Side-chain changes in a nanobody against a Prevotella nucleotidyl transferase domain

A phenylalanine on a helix near the target's N terminus marked this site, with a lysine and an arginine nearby and a stretch of accessible backbone alongside. The target was a polymerase nucleotidyl transferase domain-containing protein from Prevotella, and the binder was a nanobody of 124 residues.

Target sequence: MTTRMKHTDVFSSIRNVAMKLKPENGKIILFGSQARGDAHENSDWDILVLLDKDKIEVIDHDKFTYPFWELGWEINAMIHPIVYTSKEWSTLSHTSFRDNVELYGIVLC

Starting nanobody: QVQLQESGGGLVQAGGSLRLSCTTSGFTSNLYVLSWFRQAPGEEREFVGAIVVLWGDLDYADSVKGRFTISRDNAKNTFYLQMNSLKTEDTAVYYCAKDDDVGFSDDEKKYDYWGQGTQVTVSS

Here is the predicted structure of the unmutated complex.
Amino acid sequence: MTTRMKHTDVFSSIRNVAMKLKPENGKIILFGSQARGDAHENSDWDILVLLDKDKIEVIDHDKFTYPFWELGWEINAMIHPIVYTSKEWSTLSHTSFRDNVELYGIVLC
Amino acid sequence: QVQLQESGGGLVQAGGSLRLSCTTSGFTSNLYVLSWFRQAPGEEREFVGAIVVLWGDLDYADSVKGRFTISRDNAKNTFYLQMNSLKTEDTAVYYCAKDDDVGFSDDEKKYDYWGQGTQVTVSS
Repeated sequence: MTTRMKHTDVFSSIRNVAMKLKPENGKIILFGSQARGDAHENSDWDILVLLDKDKIEVIDHDKFTYPFWELGWEINAMIHPIVYTSKEWSTLSHTSFRDNVELYGIVLC
Repeated sequence: QVQLQESGGGLVQAGGSLRLSCTTSGFTSNLYVLSWFRQAPGEEREFVGAIVVLWGDLDYADSVKGRFTISRDNAKNTFYLQMNSLKTEDTAVYYCAKDDDVGFSDDEKKYDYWGQGTQVTVSS
């Protein structure tokens, strides 16, 4: 019988990846149901990467998403990273998405 | 400022039940571990069990599994230890404790905040 990973174990694994990536003047934030506390065992882990730059380059996107995809494969968890710049993030003011991330998000680094 | 205060201790006969409460206040984050420890006379503090409140993840010492249950009432900011099928070896001062980091730990040194303790005495 396989014991399912607890939420805190998945969270710790995600935070370890985030700490290794630690973007200069950026943030990595857990959001969604896991950050709000209304998740169940099979809920997705939604990760926001905010980079302090005007545009995302392909290499930046791969650098800050692929390690989370790889972790998800390794630990059999649904981990979904998304990447925004600080500029893009600023244009989302007054949206429910940004409001929820600001209210419930958990800063990983 | 973080404050933890235990209550609900007392004298109970072996086989009986008792529920301890820990009232919590002053928390600035929703990601933390709350734990129960106990200390019998002349012994070191012993881990009893813990909860990660955000997700409800639970961990218990082997000596209390199946007999003790941890729960939380967020509306009352209260953390509970339900103790059933009590044994004389459960006699101890029970403490609640808080750690700001994630991950369960049975090492008392990891916990930064402690209550004053409540006495539980189980008579034969």

All complexes described here were computer models, so the binding outcomes drawn from them were predictions rather than measurements. Residues are numbered sequentially along each chain, without an antibody numbering scheme. Each mutant was made from the running best, initially the starting nanobody, and compared with it.

The first mutant changed tryptophan 55 to glutamate in CDR2. The tryptophan had rested against the target's His7, Thr8, Phe11 and Trp45 and hydrogen-bonded to the backbone of Gln34. This mutant was predicted to bind far worse, and it could not be placed reliably on the target. A small, charged side chain was probably a poor substitute for a broad ring in such aromatic surroundings.

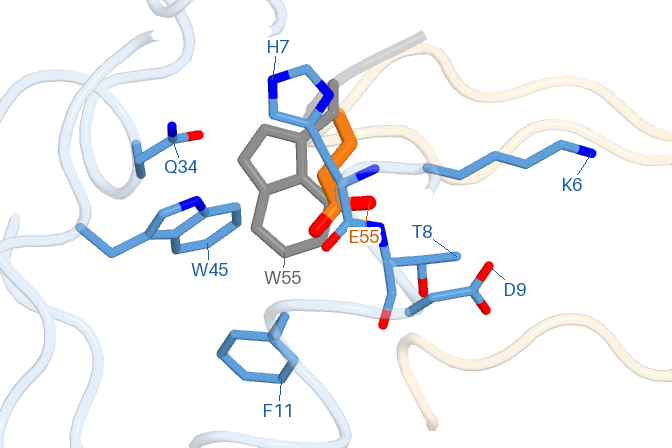
Tryptophan 55 (gray, old) to glutamate (orange, new), laid onto the earlier design's pose, with target Lys6, His7, Thr8, Asp9, Phe11, Gln34 and Trp45 in blue. Dashes in these pictures mark polar contacts in a single prediction; the description keeps to bonds found in a majority of the models.

Further along CDR2, changing aspartate 59 to glutamine replaced a residue that only grazed the target's Lys6. Predicted binding stayed about the same, and the change was not kept. Gln59 had no lasting contact with the target, and the aspartate's marginal one had apparently been worth little.

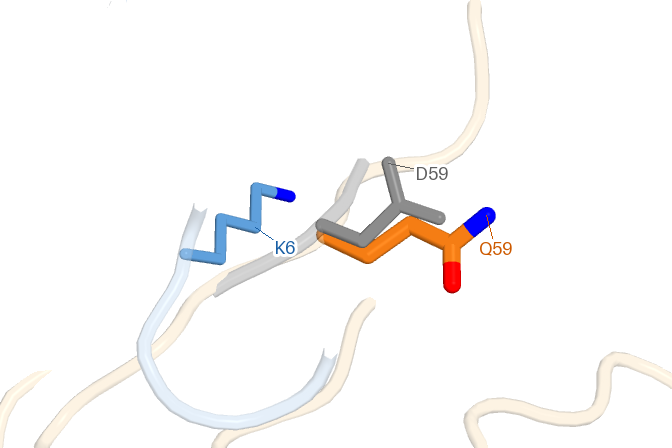
Aspartate 59 to glutamine, with target Lys6.

Next came valine 52 to leucine, at a CDR2 position that lay against the target's Thr8. The mutant was predicted to bind worse. Its modeled placement was too uncertain for contacts to explain the loss, although leucine's different branching may have fitted this spot poorly.

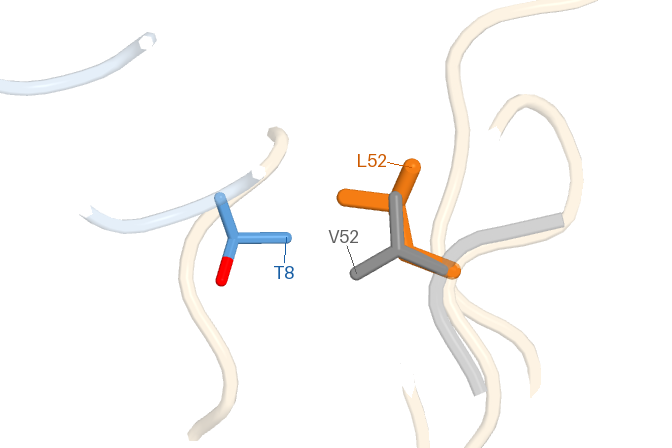
Valine 52 to leucine, beside target Thr8.

In CDR1, leucine 31 to glutamine put an amide where a hydrophobic side chain had touched the target's Phe11. This nanobody was predicted to bind better and became the running best. Gln31 hydrogen-bonded to the backbone of target Ala35 and Tyr104 and lay against Ile106. The binder's Asn30 also gained a hydrogen bond to the backbone of target Arg36, and its Val102 reached target Ile106. An amide can both donate and accept hydrogen bonds, which probably let it fasten CDR1 to the exposed main chain.

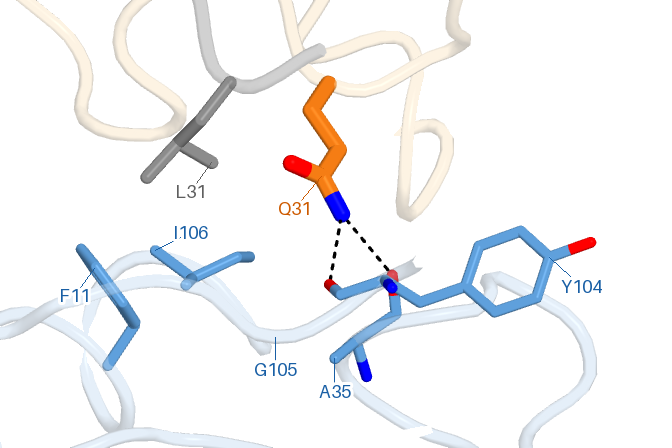
Leucine 31 to glutamine, with target Phe11, Ala35, Tyr104, Gly105 and Ile106.

With Gln31 in place, the next mutant changed leucine 54 to tryptophan in CDR2, where the leucine had sat against the target's Gly37. It was predicted to bind far worse, and no dependable bound arrangement emerged. Glycine lets a neighbor come right up to the backbone, so there may have been no room for a large, rigid ring.

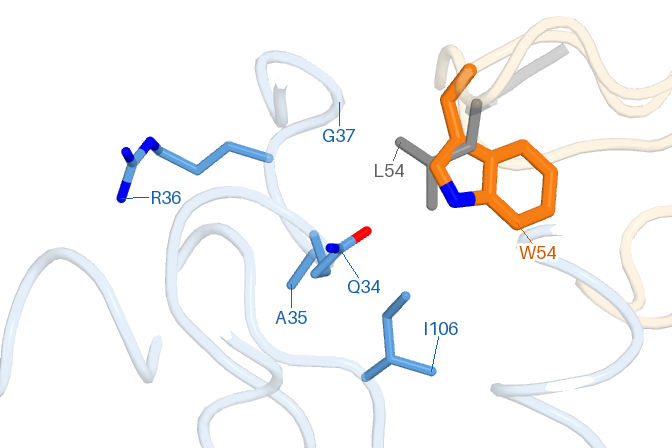
Leucine 54 to tryptophan, with target Gln34, Ala35, Arg36, Gly37 and Ile106.

Changing leucine 58 to arginine altered a CDR2 residue that hydrogen-bonded to the target's Lys6 through its own backbone. The prediction was essentially unchanged, so leucine stayed. Arg58 made the same bond, as might be expected of a contact that did not use the side chain.

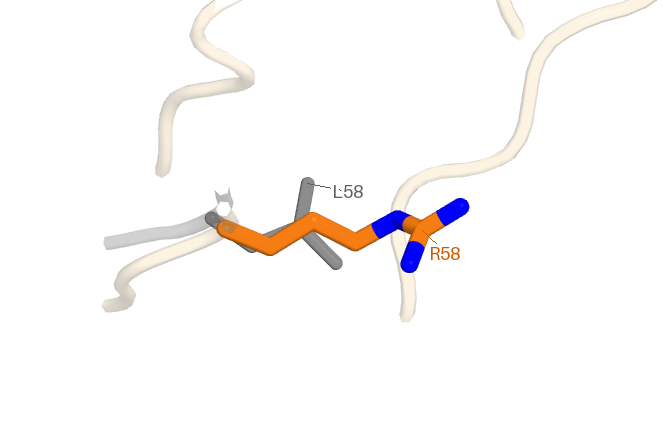
Leucine 58 to arginine, with no target residue near enough to be drawn.

In CDR3, aspartate 101 to serine replaced the salt-bridge partner of the target's Arg15. The mutant was predicted to bind about as well as the running best and was not carried forward. Ser101 made no consistent contact with the target. The bridge apparently added little, perhaps because water solvated the separate charges almost as favorably.

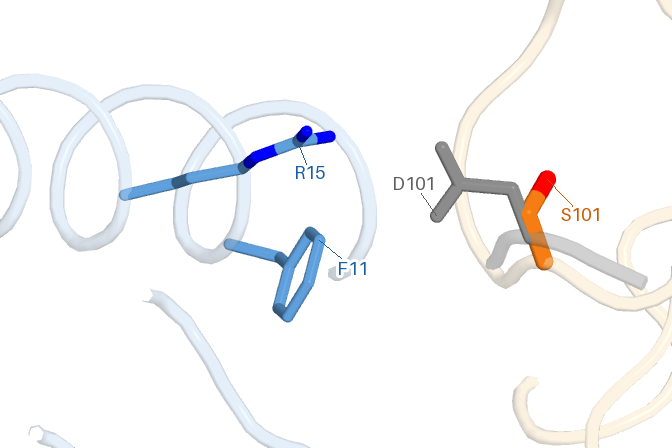
Aspartate 101 to serine, with target Phe11 and Arg15.

Valine 52 to leucine was then tried in the design carrying Gln31, where the valine still touched the target's Thr8. Here the mutant was predicted to bind far worse. Leu52 remained against Thr8, so the contacts did not account for the drop. Losses in both backgrounds nevertheless suggested that leucine was poorly suited to this position.

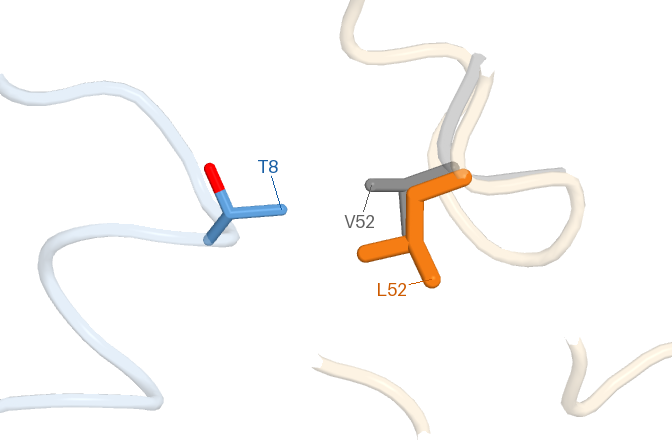
Valine 52 to leucine, shown with target Thr8.

A double mutant in CDR3 combined aspartate 101 to asparagine with valine 102 to alanine. The aspartate had paired with the target's Arg15, while the valine had touched Phe11 and Ile106. Together the changes gave a nanobody predicted to bind worse. Asn101 held no steady contact, and Ala102 kept Phe11 but no longer reached Ile106. Since serine had been tolerated at 101, lost hydrophobic contact at 102 was a plausible cause, but neither change was tested alone.

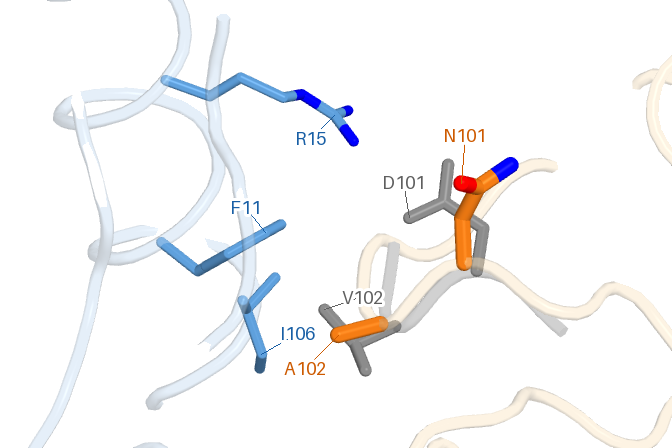
Aspartate 101 to asparagine and valine 102 to alanine, with target Phe11, Arg15 and Ile106.

Leucine 54 to threonine placed a shorter, more polar residue where the leucine had met the target's Gly37. The result was predicted to bind worse. Thr54 only brushed target Gln34, Ala35 and Gly37. Taken with the tryptophan mutant, this suggested a need for a medium-sized nonpolar side chain, long enough to reach the surface without crowding it.

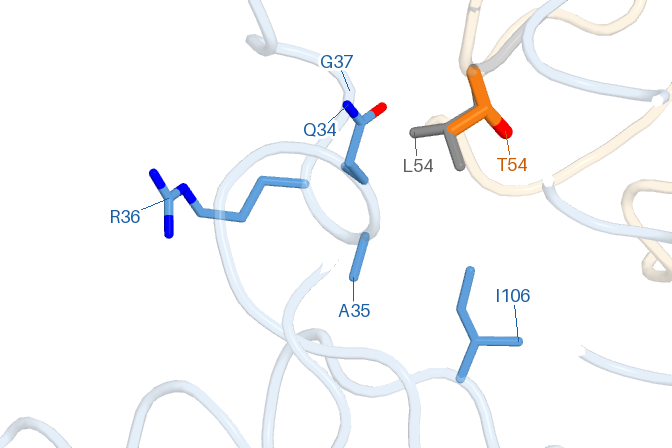
Leucine 54 to threonine, with target Gln34, Ala35, Arg36, Gly37 and Ile106.

Glutamine 31 to asparagine kept the amide but shortened its stalk by one carbon. The glutamine had bonded to the backbone of target Ala35 and Tyr104 and touched Ile106. The shorter version was predicted to bind worse. Asn31 had no stable hold on the target, and the binder also lost the bond from Asn30 to target Arg36 and the contact from Val102 to target Ile106. Reach therefore seemed to matter along with chemistry, and the supporting contacts appeared to depend on it.

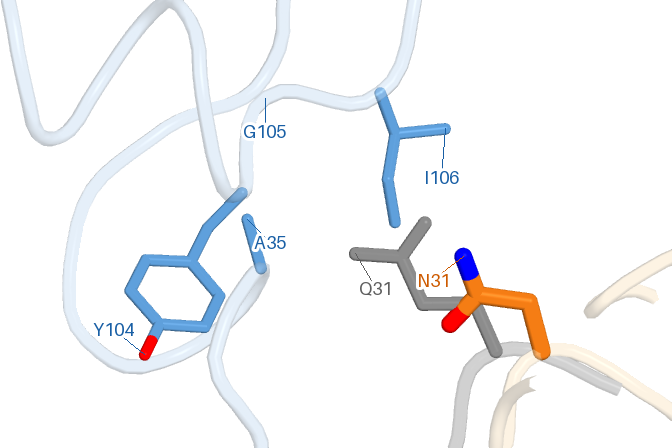
Glutamine 31 to asparagine, with target Ala35, Tyr104, Gly105 and Ile106.

Another mutant changed valine 52 to tyrosine, at the position facing the target's Thr8. It was predicted to bind about equally well, and valine was retained. Tyr52 also rested on Thr8. Because this larger residue was tolerated, bulk alone could not explain the leucine results; a flat ring may have found an orientation unavailable to leucine's forked tip.

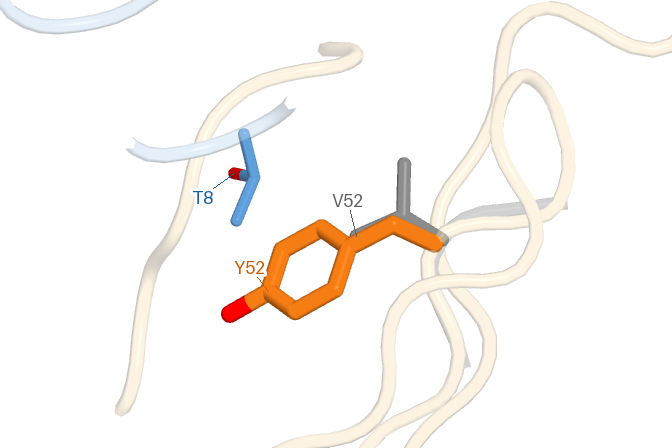
Valine 52 to tyrosine, beside target Thr8.

Leucine 58 to glutamine and aspartate 59 to glutamate were made together. The leucine's backbone had bonded to the target's Lys6, which the aspartate scarcely reached. The double mutant was predicted to bind better, and both changes entered the running best. Gln58 kept the backbone bond, while Glu59 formed a salt bridge with Lys6 and also came near the like charge of target Asp9. The binder's Val52 lost its contact with target Thr8, and its Asp57 lost a hydrogen bond to that residue while keeping the bond to its backbone. Glutamate's extra length may have outweighed these costs, although the two changes were not separated.

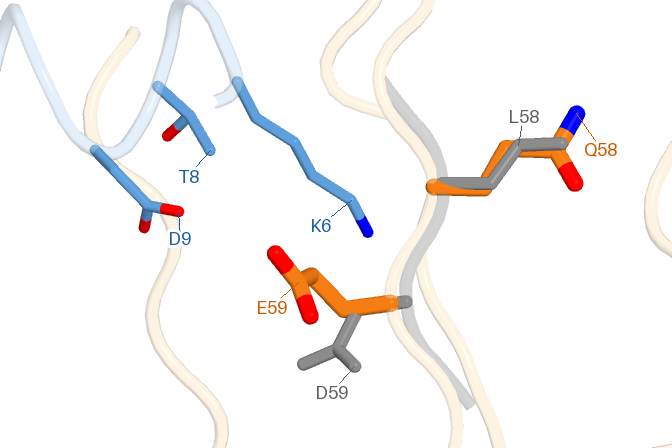
Leucine 58 to glutamine and aspartate 59 to glutamate, with target Lys6, Thr8 and Asp9.

Aspartate 57 to glutamine altered a CDR2 residue that nestled against target Lys6, His7 and Thr8 and hydrogen-bonded to the backbone of His7 and Thr8. This mutant was predicted to bind worse. Gln57 kept those bonds and added another to Thr8, but no longer lay against His7. The binder's Val52 and Phe104 gained contact with Thr8, and its Glu59 was no longer close to target Asp9, yet Gln58 lost its backbone bond to target Lys6. The longer, neutral side chain may have disturbed the close fit of CDR2, at a cost the new contacts did not repay.

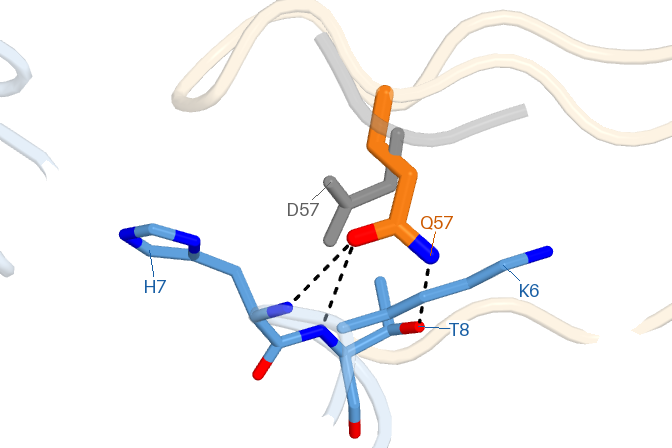
Aspartate 57 to glutamine, with target Lys6, His7 and Thr8.

In CDR3, glycine 103 to alanine added a methyl group to a residue that had only skimmed the target's Thr8, Phe11 and Arg15. The mutant was predicted to bind far better and took over as the running best. Ala103 pressed against Phe11. Elsewhere in the binder, the backbone of Val102 gained a hydrogen bond to target Thr8, Val52 regained its contact there, and Glu59 settled against target Lys6. The methyl probably filled a small gap beside the aromatic ring, and replacing a flexible glycine may also have steadied the loop.

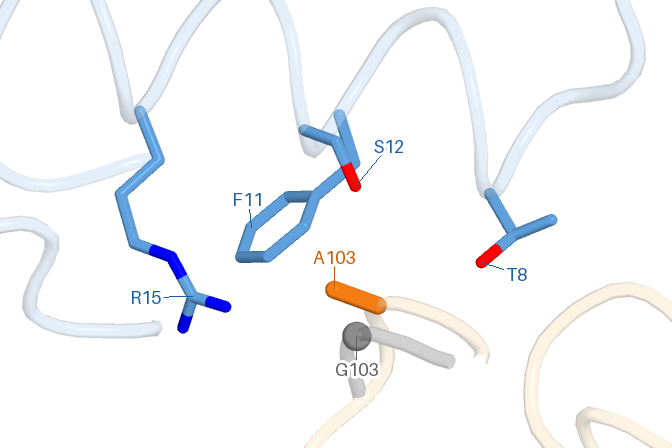
Glycine 103 to alanine, with target Thr8, Phe11, Ser12 and Arg15.

Glutamine 58 to threonine returned to the residue whose backbone bonded to the target's Lys6. With threonine, the nanobody was predicted to bind worse. The bond persisted, leaving the loss unexplained by contacts. Unlike leucine, arginine and glutamine, threonine branches right beside the main chain, which might have altered the local conformation.

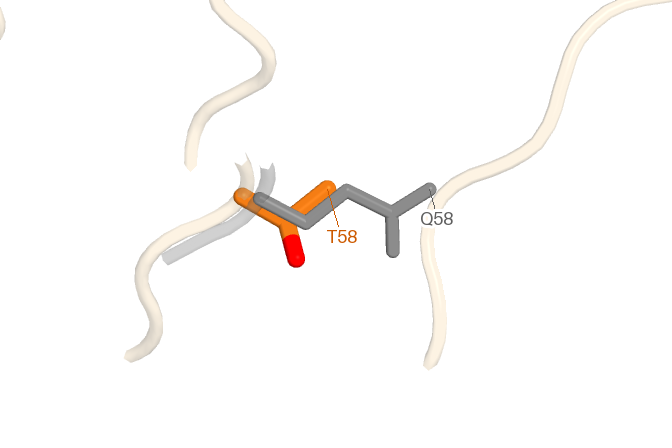
Glutamine 58 to threonine, with no target residue within drawing distance.

Leucine 54 to histidine was paired with tryptophan 55 to serine. In the running best, the leucine touched target Ala35 and Gly37, while the tryptophan met target His7, Thr8, Phe11 and Trp45 and bonded to the backbone of Gln34. This mutant was predicted to bind far worse and had no trustworthy position on the target. Loss of nonpolar surface was a likely reason, but both positions had been sensitive on their own, so neither change could be singled out.

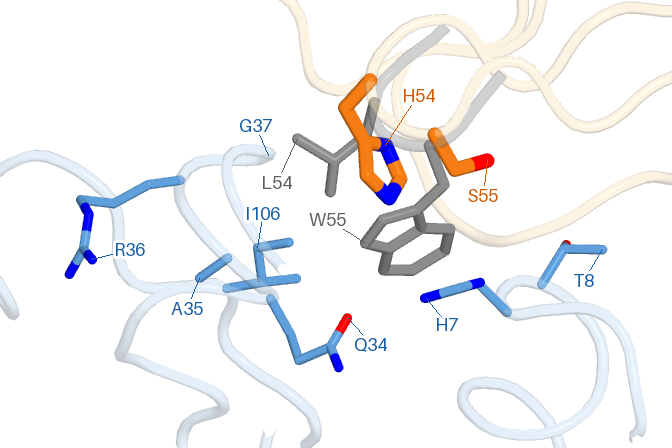
Leucine 54 to histidine and tryptophan 55 to serine, laid onto the earlier design's pose, with target His7, Thr8, Gln34 through Gly37, and Ile106.

The best design overall carried leucine 31 to glutamine, leucine 58 to glutamine, aspartate 59 to glutamate and glycine 103 to alanine. It was predicted to bind far better than the starting nanobody, and its interface was modeled with confidence.

Final nanobody: QVQLQESGGGLVQAGGSLRLSCTTSGFTSNQYVLSWFRQAPGEEREFVGAIVVLWGDQEYADSVKGRFTISRDNAKNTFYLQMNSLKTEDTAVYYCAKDDDVAFSDDEKKYDYWGQGTQVTVSS

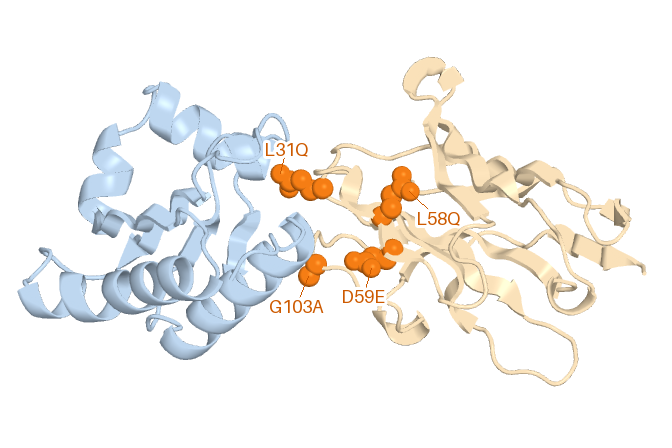
The whole final complex, with the target in pale blue, the binder in pale orange and the side chains that differ from the start as orange spheres.

The predictions favored a binder that surrounded the target's Phe11 with nonpolar side chains: tryptophan at 55, alanine rather than glycine at 103, and probably valine at 102. They also favored polar groups of the proper length to meet the target's backbone, with glutamine at 31 reaching Ala35 and Tyr104 and a compact aspartate at 57 meeting His7 and Thr8. Leucine at 54 suited the surface by target Gly37. Glutamine at 58 and glutamate at 59 were favored as a pair beside target Lys6, whereas the salt bridge to target Arg15 appeared dispensable.

On the binder, the predictions argued against giving up the ring at 55, placing tryptophan or threonine at 54, shortening the amide at 31, and using glutamine at 57 or threonine at 58. Position 52 accepted valine or tyrosine, but leucine there was predicted to bind worse each time it was tried.